Designing a minibinder against a DUF4437 domain-containing protein

The target is a DUF4437 domain-containing protein from Pseudomonadota.

Target sequence: MHAGKCLLVVMTSLLAGCASSSVQPLGESMIVVPIEAAQFVPVDPASPNGTQVAVLSGDPTSGPSAMLMRLRKGGGTPHIHSSDYQLVVLQGTMKHLGKGQAAADGKPLNPGSYWFQPGGKTHADPCLTDECLLFIVWAGKRDGRLPTEGDQ

Starting binder sequence: MSKTLFEALKEALEDPELRERVSRPEVREAFLKLLEAYERLAEAEERGEDAYRAKEEVVEAYFELRDAYEEKYGEDLFKDVDFAEFFV

All structures and binding outcomes here are computed predictions, not measurements.

1. Binder Tyr52 rests on target Gly74, Gly75 and Gly76, while binder Ala84 touches target Asp143 and hydrogen-bonds through its backbone to target Arg142. What does Tyr52Ser + Ala84Ser do? Result: computed binding goes up, and this candidate becomes the best design so far. Ser52 hydrogen-bonds to the Gly75 backbone, Ser84 adds a side-chain bond to Arg142, and binder Val88 reaches target Tyr85. Small hydroxyl groups may suit these target loops, though neither change is tested alone.

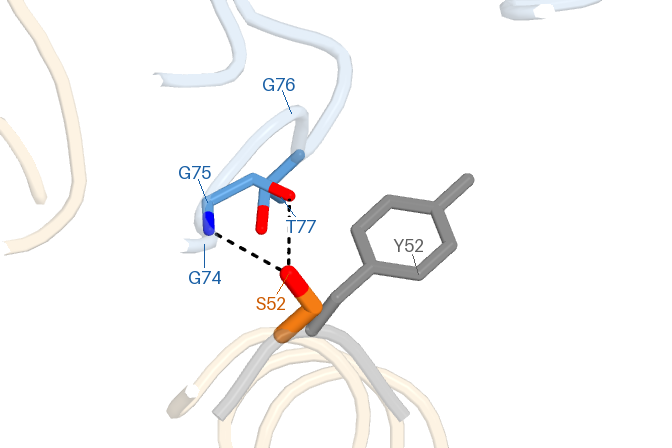
Tyr52Ser beside target Gly74 to Thr77, with the old side chain gray, the new one orange and target residues blue. In every panel, a dashed line is a polar contact in that particular model; the text follows the consensus of the predictions, so the two can differ.

2. Binder Leu32, in helix 3, has no lasting contact with the target. Does Leu32Tyr make a difference? Result: computed binding is about the same, so leucine stays. Tyrosine finds no steady partner either, which probably explains why its ring and hydroxyl add nothing.

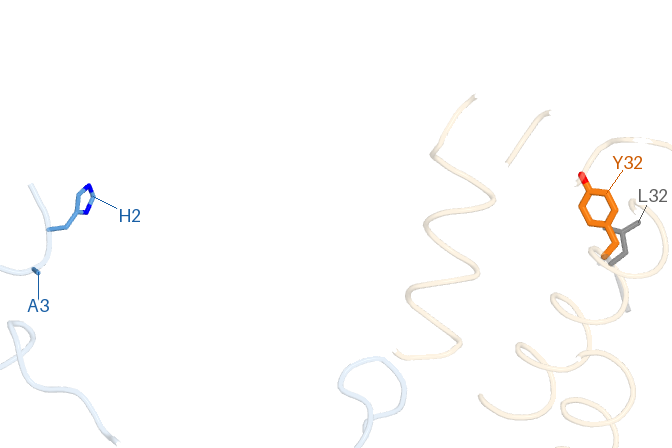
Leu32Tyr, shown with target His2 and Ala3.

3. Binder Leu9, in helix 1, also lacks a steady target partner. What follows from Leu9Phe? Result: computed binding goes down sharply, and the change is dropped. Phe9 stays off the interface, yet hydrogen bonds from binder Tyr38 to target Asp44 and from the binder's Ser84 side chain to target Arg142 disappear. The bulky ring may disturb the binder's own helix packing.

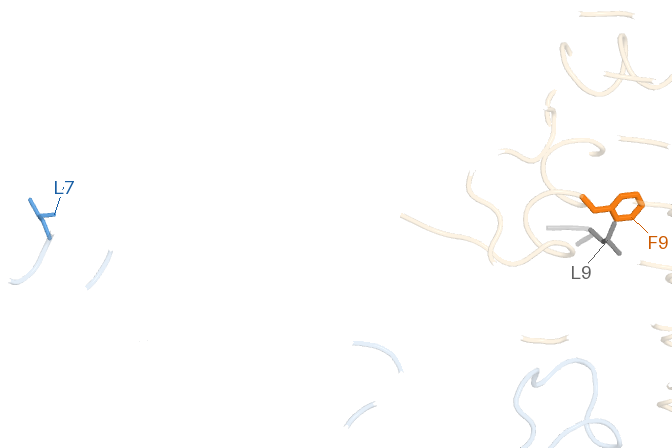
Leu9Phe, shown with target Leu7.

4. Binder Phe6, in helix 1, lies against target Ala46. How does Phe6Leu fare? Result: computed binding holds about level, and phenylalanine stays. Leucine only grazes Ala46. Binder Glu46 gains a backbone hydrogen bond to target Asn49, while contacts with target Lys73 and Tyr85 lapse. The ring seems dispensable, or these shifts may cancel out.

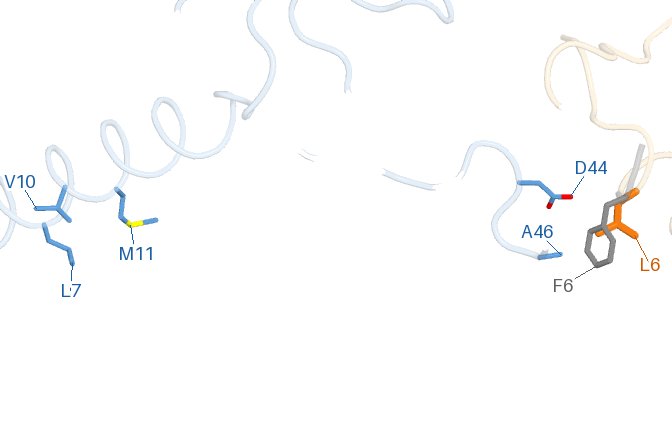
Phe6Leu, shown with target Leu7, Asp44 and Ala46.

5. Glu85, in the binder's tail, touches target Val43 and the similarly charged Asp44, while binder Leu9 lies off the interface. What happens with Leu9Lys + Glu85Arg? Result: computed binding goes far down, and neither change is kept. The binder can no longer be placed reliably on the target. Arginine could in principle pair with Asp44, but lysine may put a charge into the binder's hydrophobic packing; their effects cannot be separated.

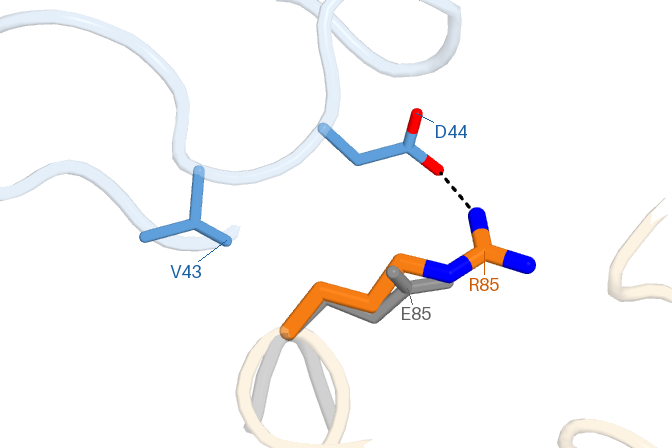
Glu85Arg beside target Val43 and Asp44.

6. Binder Ser52 touches target Gly74 and hydrogen-bonds to Gly75, while binder loop residue Phe78 has no regular target contact. What comes of Ser52Tyr + Phe78Leu? Result: computed binding goes down steeply, and both changes are discarded. No dependable bound arrangement emerges. Since the starting design accommodates Tyr52, one possibility is that Phe78 supports the loop leading into the tail, but this pair cannot establish that.

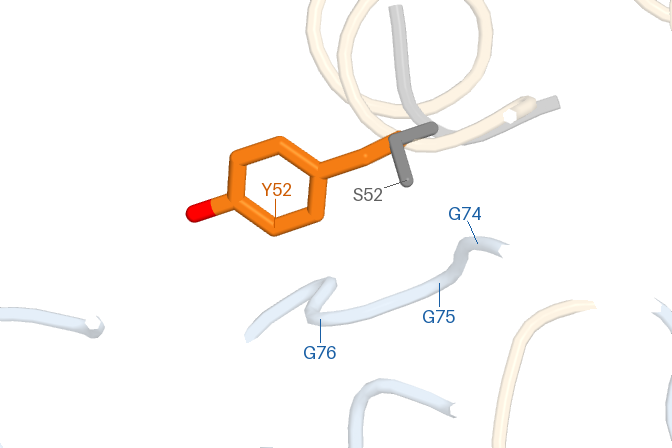
Ser52Tyr beside target Gly74, Gly75 and Gly76.

7. Binder Glu36, in helix 3, makes no steady target contact, and binder loop residue Gly48 just brushes target Arg72. What does Glu36Thr + Gly48Tyr bring? Result: computed binding goes down a long way, and the pair is set aside. The binder's position becomes uncertain. Threonine is a poor helix former and tyrosine cannot bend a loop as freely as glycine, so either might strain the fold.

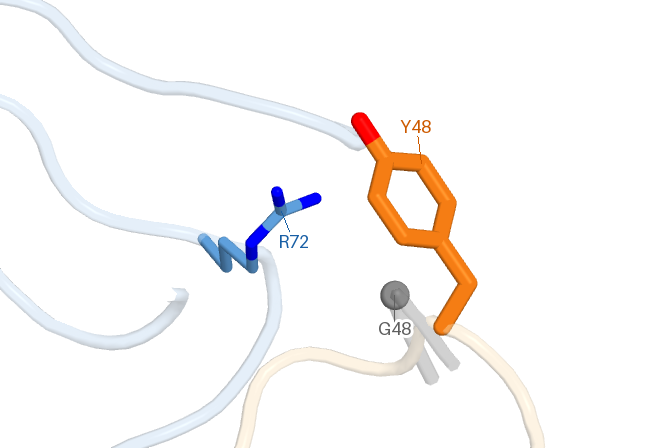
Gly48Tyr near target Arg72, with the candidate overlaid on the earlier design's pose.

8. In the binder's tail, Phe83 lies against target Arg145 and Leu146 and shares a backbone hydrogen bond with Gly144. Binder Ser84 bonds to target Arg142 and touches Asp143. What is the effect of Phe83Glu + Ser84Asp? Result: computed binding goes down heavily, so neither is carried forward. The modelled complex is too uncertain to read contacts from. Losing the ring and bringing negative charges near target Asp143 are both plausible causes.

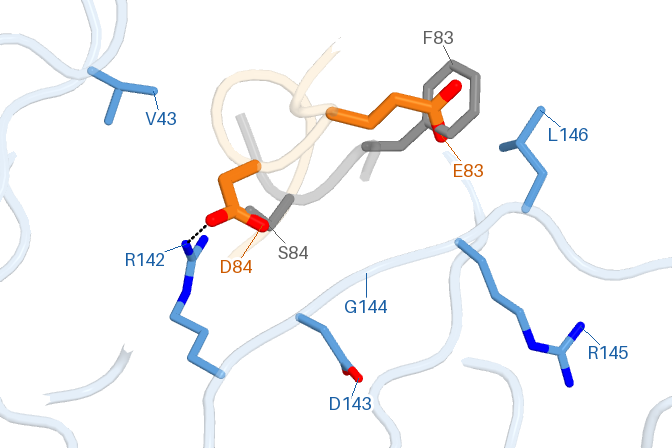
Phe83Glu + Ser84Asp beside target Val43 and Arg142 to Leu146.

9. Binder Arg66, in helix 4, skims target Thr148, and the binder's terminal Val88 nestles among target Met69, Tyr85, Asp125 and Leu134. How does Arg66Asp + Val88Thr compare? Result: computed binding goes down, and the best design so far stands. Asp66 has no steady partner. Thr88 hydrogen-bonds to target Asp125 and Arg142 but leaves Tyr85 and Leu134. Binder Tyr38 also loses target Asp44, and binder Phe83 loses target Arg145. New polar bonds may not repay lost hydrophobic packing, although Asp66 could contribute too.

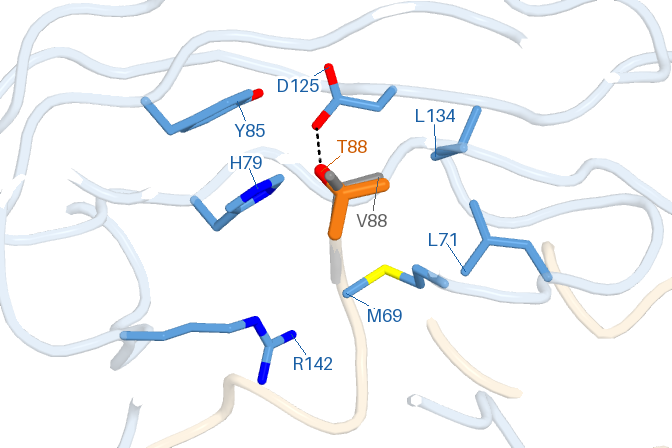
Val88Thr among target Met69, Tyr85, Asp125, Leu134 and Arg142.

10. Binder Lys10, in helix 1, has no persistent target contact. Does reversing its charge with Lys10Glu matter? Result: computed binding is essentially unchanged, and lysine remains. Glutamate is no more engaged, suggesting that the target hardly senses this charge.

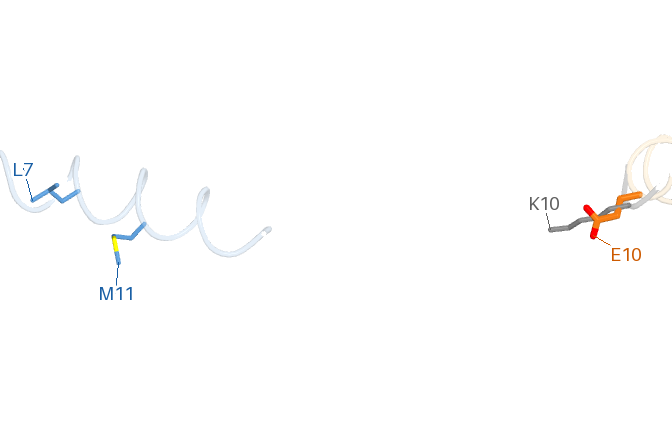
Lys10Glu, shown with target Leu7 and Met11.

11. Binder Glu39, in helix 3, likewise holds no target residue. What if Glu39Gln removes its charge? Result: computed binding stays roughly where it was, and the change is not kept. The similarly sized glutamine makes no lasting contact, so the negative charge appears unnecessary.

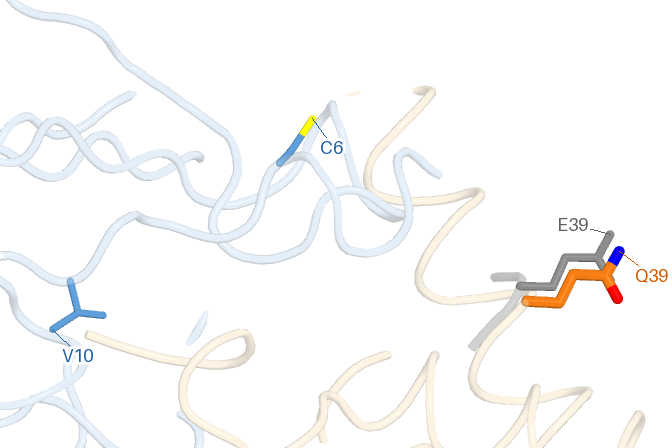
Glu39Gln, shown with target Cys6 and Val10.

12. With binder Glu39 off the interface and binder Phe83 lying along target Gly144 to Leu146, what does Glu39Val + Phe83Ile do? Result: computed binding goes down sharply, and both original residues stay. The prediction yields no trustworthy placement. Isoleucine is hydrophobic but may be a poor substitute for a flat ring, and valine could also weaken helix 3.

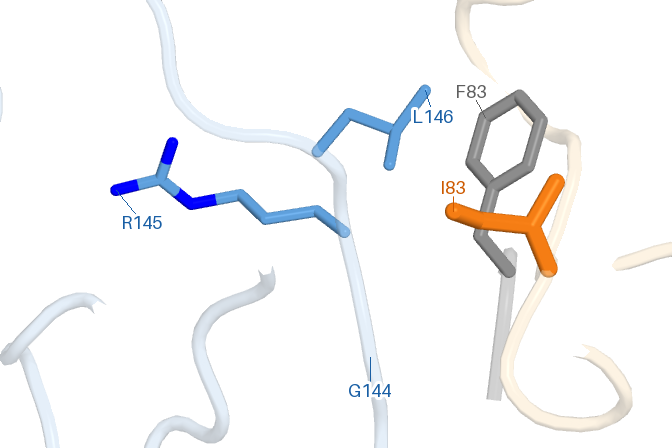
Phe83Ile beside target Gly144, Arg145 and Leu146.

13. Binder Phe83 leans on target Arg145 and Leu146, and binder Glu85 meets target Val43 and Asp44. How about Phe83Gln + Glu85Met? Result: computed binding goes far down, and the candidate is dropped. Met85 keeps both contacts without the charge repulsion, but Gln83 only brushes target Gly144. Binder Tyr62 loses target Leu146, and binder Asp82 loses target Asp143 and Gly144. These losses suggest that Phe83 organizes its surroundings, though it is not changed alone.

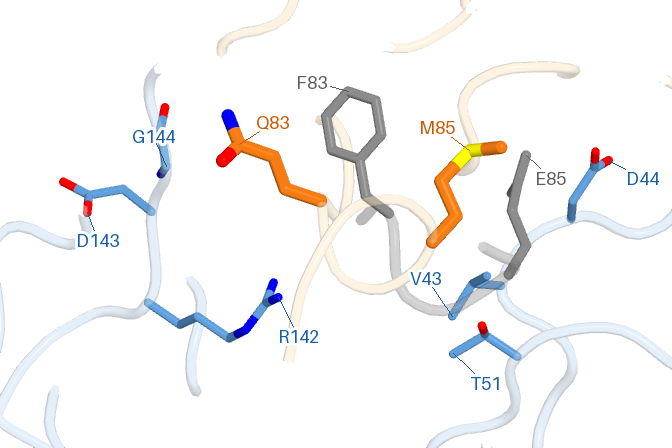
Phe83Gln + Glu85Met near target Val43, Asp44 and Arg142 to Gly144, with the old binder overlaid on the new pose.

14. Binder Leu9 has no steady target partner, whereas binder Val88 touches target Met69, Tyr85, Asp125 and Leu134. Where does Leu9Met + Val88Ile lead? Result: computed binding is about the same, and neither change is adopted. Ile88 additionally reaches target Leu71, Leu87, Trp115 and Trp138 and bonds through its backbone to His81, while binder Phe83 loses target Arg145. Met9 stays off the interface and, being flexible and nonpolar, may fit where leucine does. The contacts alone do not explain why the extra packing brings no gain.

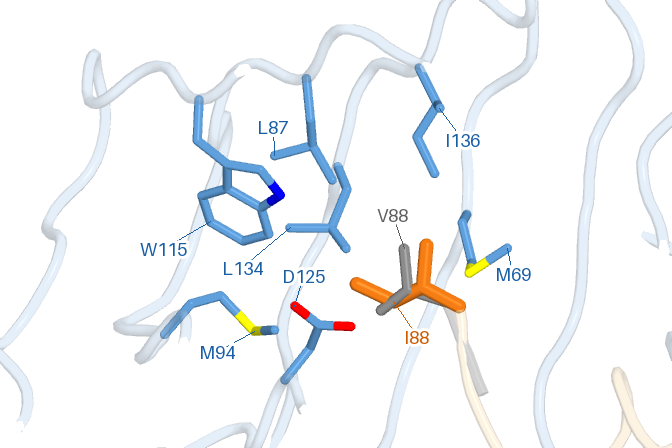
Val88Ile among target Met69, Leu87, Trp115, Asp125 and Leu134.

15. Binder Ala42, in helix 3, makes no consistent target contact. What does Ala42Val do? Result: computed binding goes up, making this the best design so far. Val42 now presses against target Ser47. Its extra methyl groups probably close a small gap between the helix and this target loop.

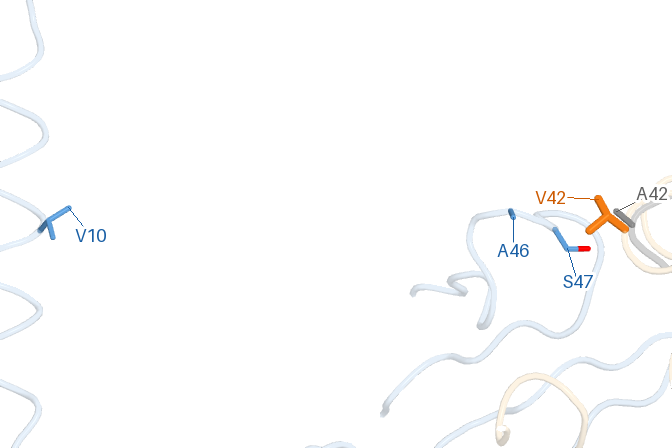
Ala42Val, shown with target Val10, Ala46 and Ser47.

16. Binder Phe87, in the tail, contacts target Thr77, His79, His81 and Gly144, and its backbone hydrogen-bonds to target Arg142. What happens with Phe87Gly? Result: computed binding goes up by a large margin, and the change is kept. Gly87 gives up the ring's contacts but retains the backbone bond. Binder Phe86 now meets target Thr77, and binder Val88 reaches target Leu71 while exchanging a backbone bond to target Arg142 for one to His79. Glycine's small size and flexibility probably let its neighbors settle more closely into the pocket.

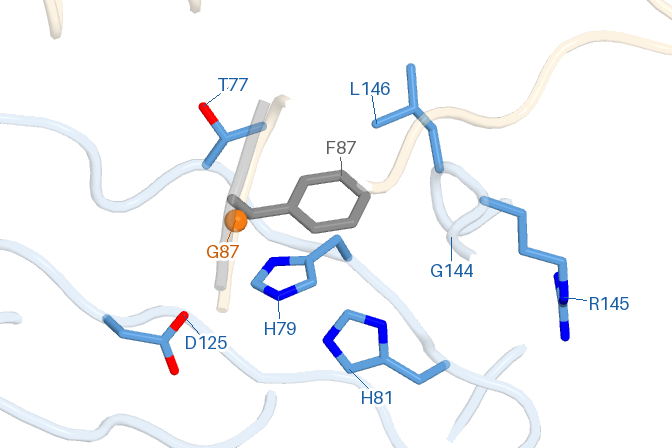
Phe87Gly among target Thr77, His79, His81 and Gly144.

The best design overall is candidate 16, which carries Ala42Val + Tyr52Ser + Ala84Ser + Phe87Gly. Its computed binding is far above that of the starting design, and its interface is predicted with confidence.

Final binder sequence: MSKTLFEALKEALEDPELRERVSRPEVREAFLKLLEAYERLVEAEERGEDASRAKEEVVEAYFELRDAYEEKYGEDLFKDVDFSEFGV

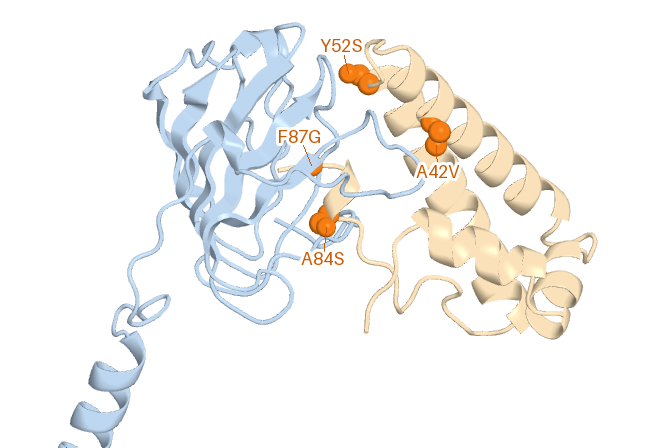
The final complex, with the target pale blue, the binder pale orange and side chains that differ from the start as orange spheres.

The predictions favor a binder whose tail, residues 82 to 88, follows target Arg142 to Leu146 and ends in a pocket. On the binder, they favor phenylalanine at 83, glycine at 87 and a hydrophobic residue such as valine at 88. That side chain meets target Met69, Leu71, Tyr85 and Leu134, while its backbone bonds to polar target residues including His79, His81 and His123. Serines at binder positions 52 and 84 are favored as a pair, hydrogen-bonding to target Gly75 and Arg142.

The modelled helices brace the tail. Binder Val59, Tyr62 and Phe63 surround target Leu146, binder Tyr38 and Glu45 bond to target Asp44 and Ser47, and valine is favored over alanine at binder position 42. The predictions argue against a bulky ring at binder position 9 or 87. On the weaker evidence of paired changes, they also caution against replacing binder Phe83, Phe78 or Gly48, putting a charge at 9 or an acid at 84, and making 88 polar.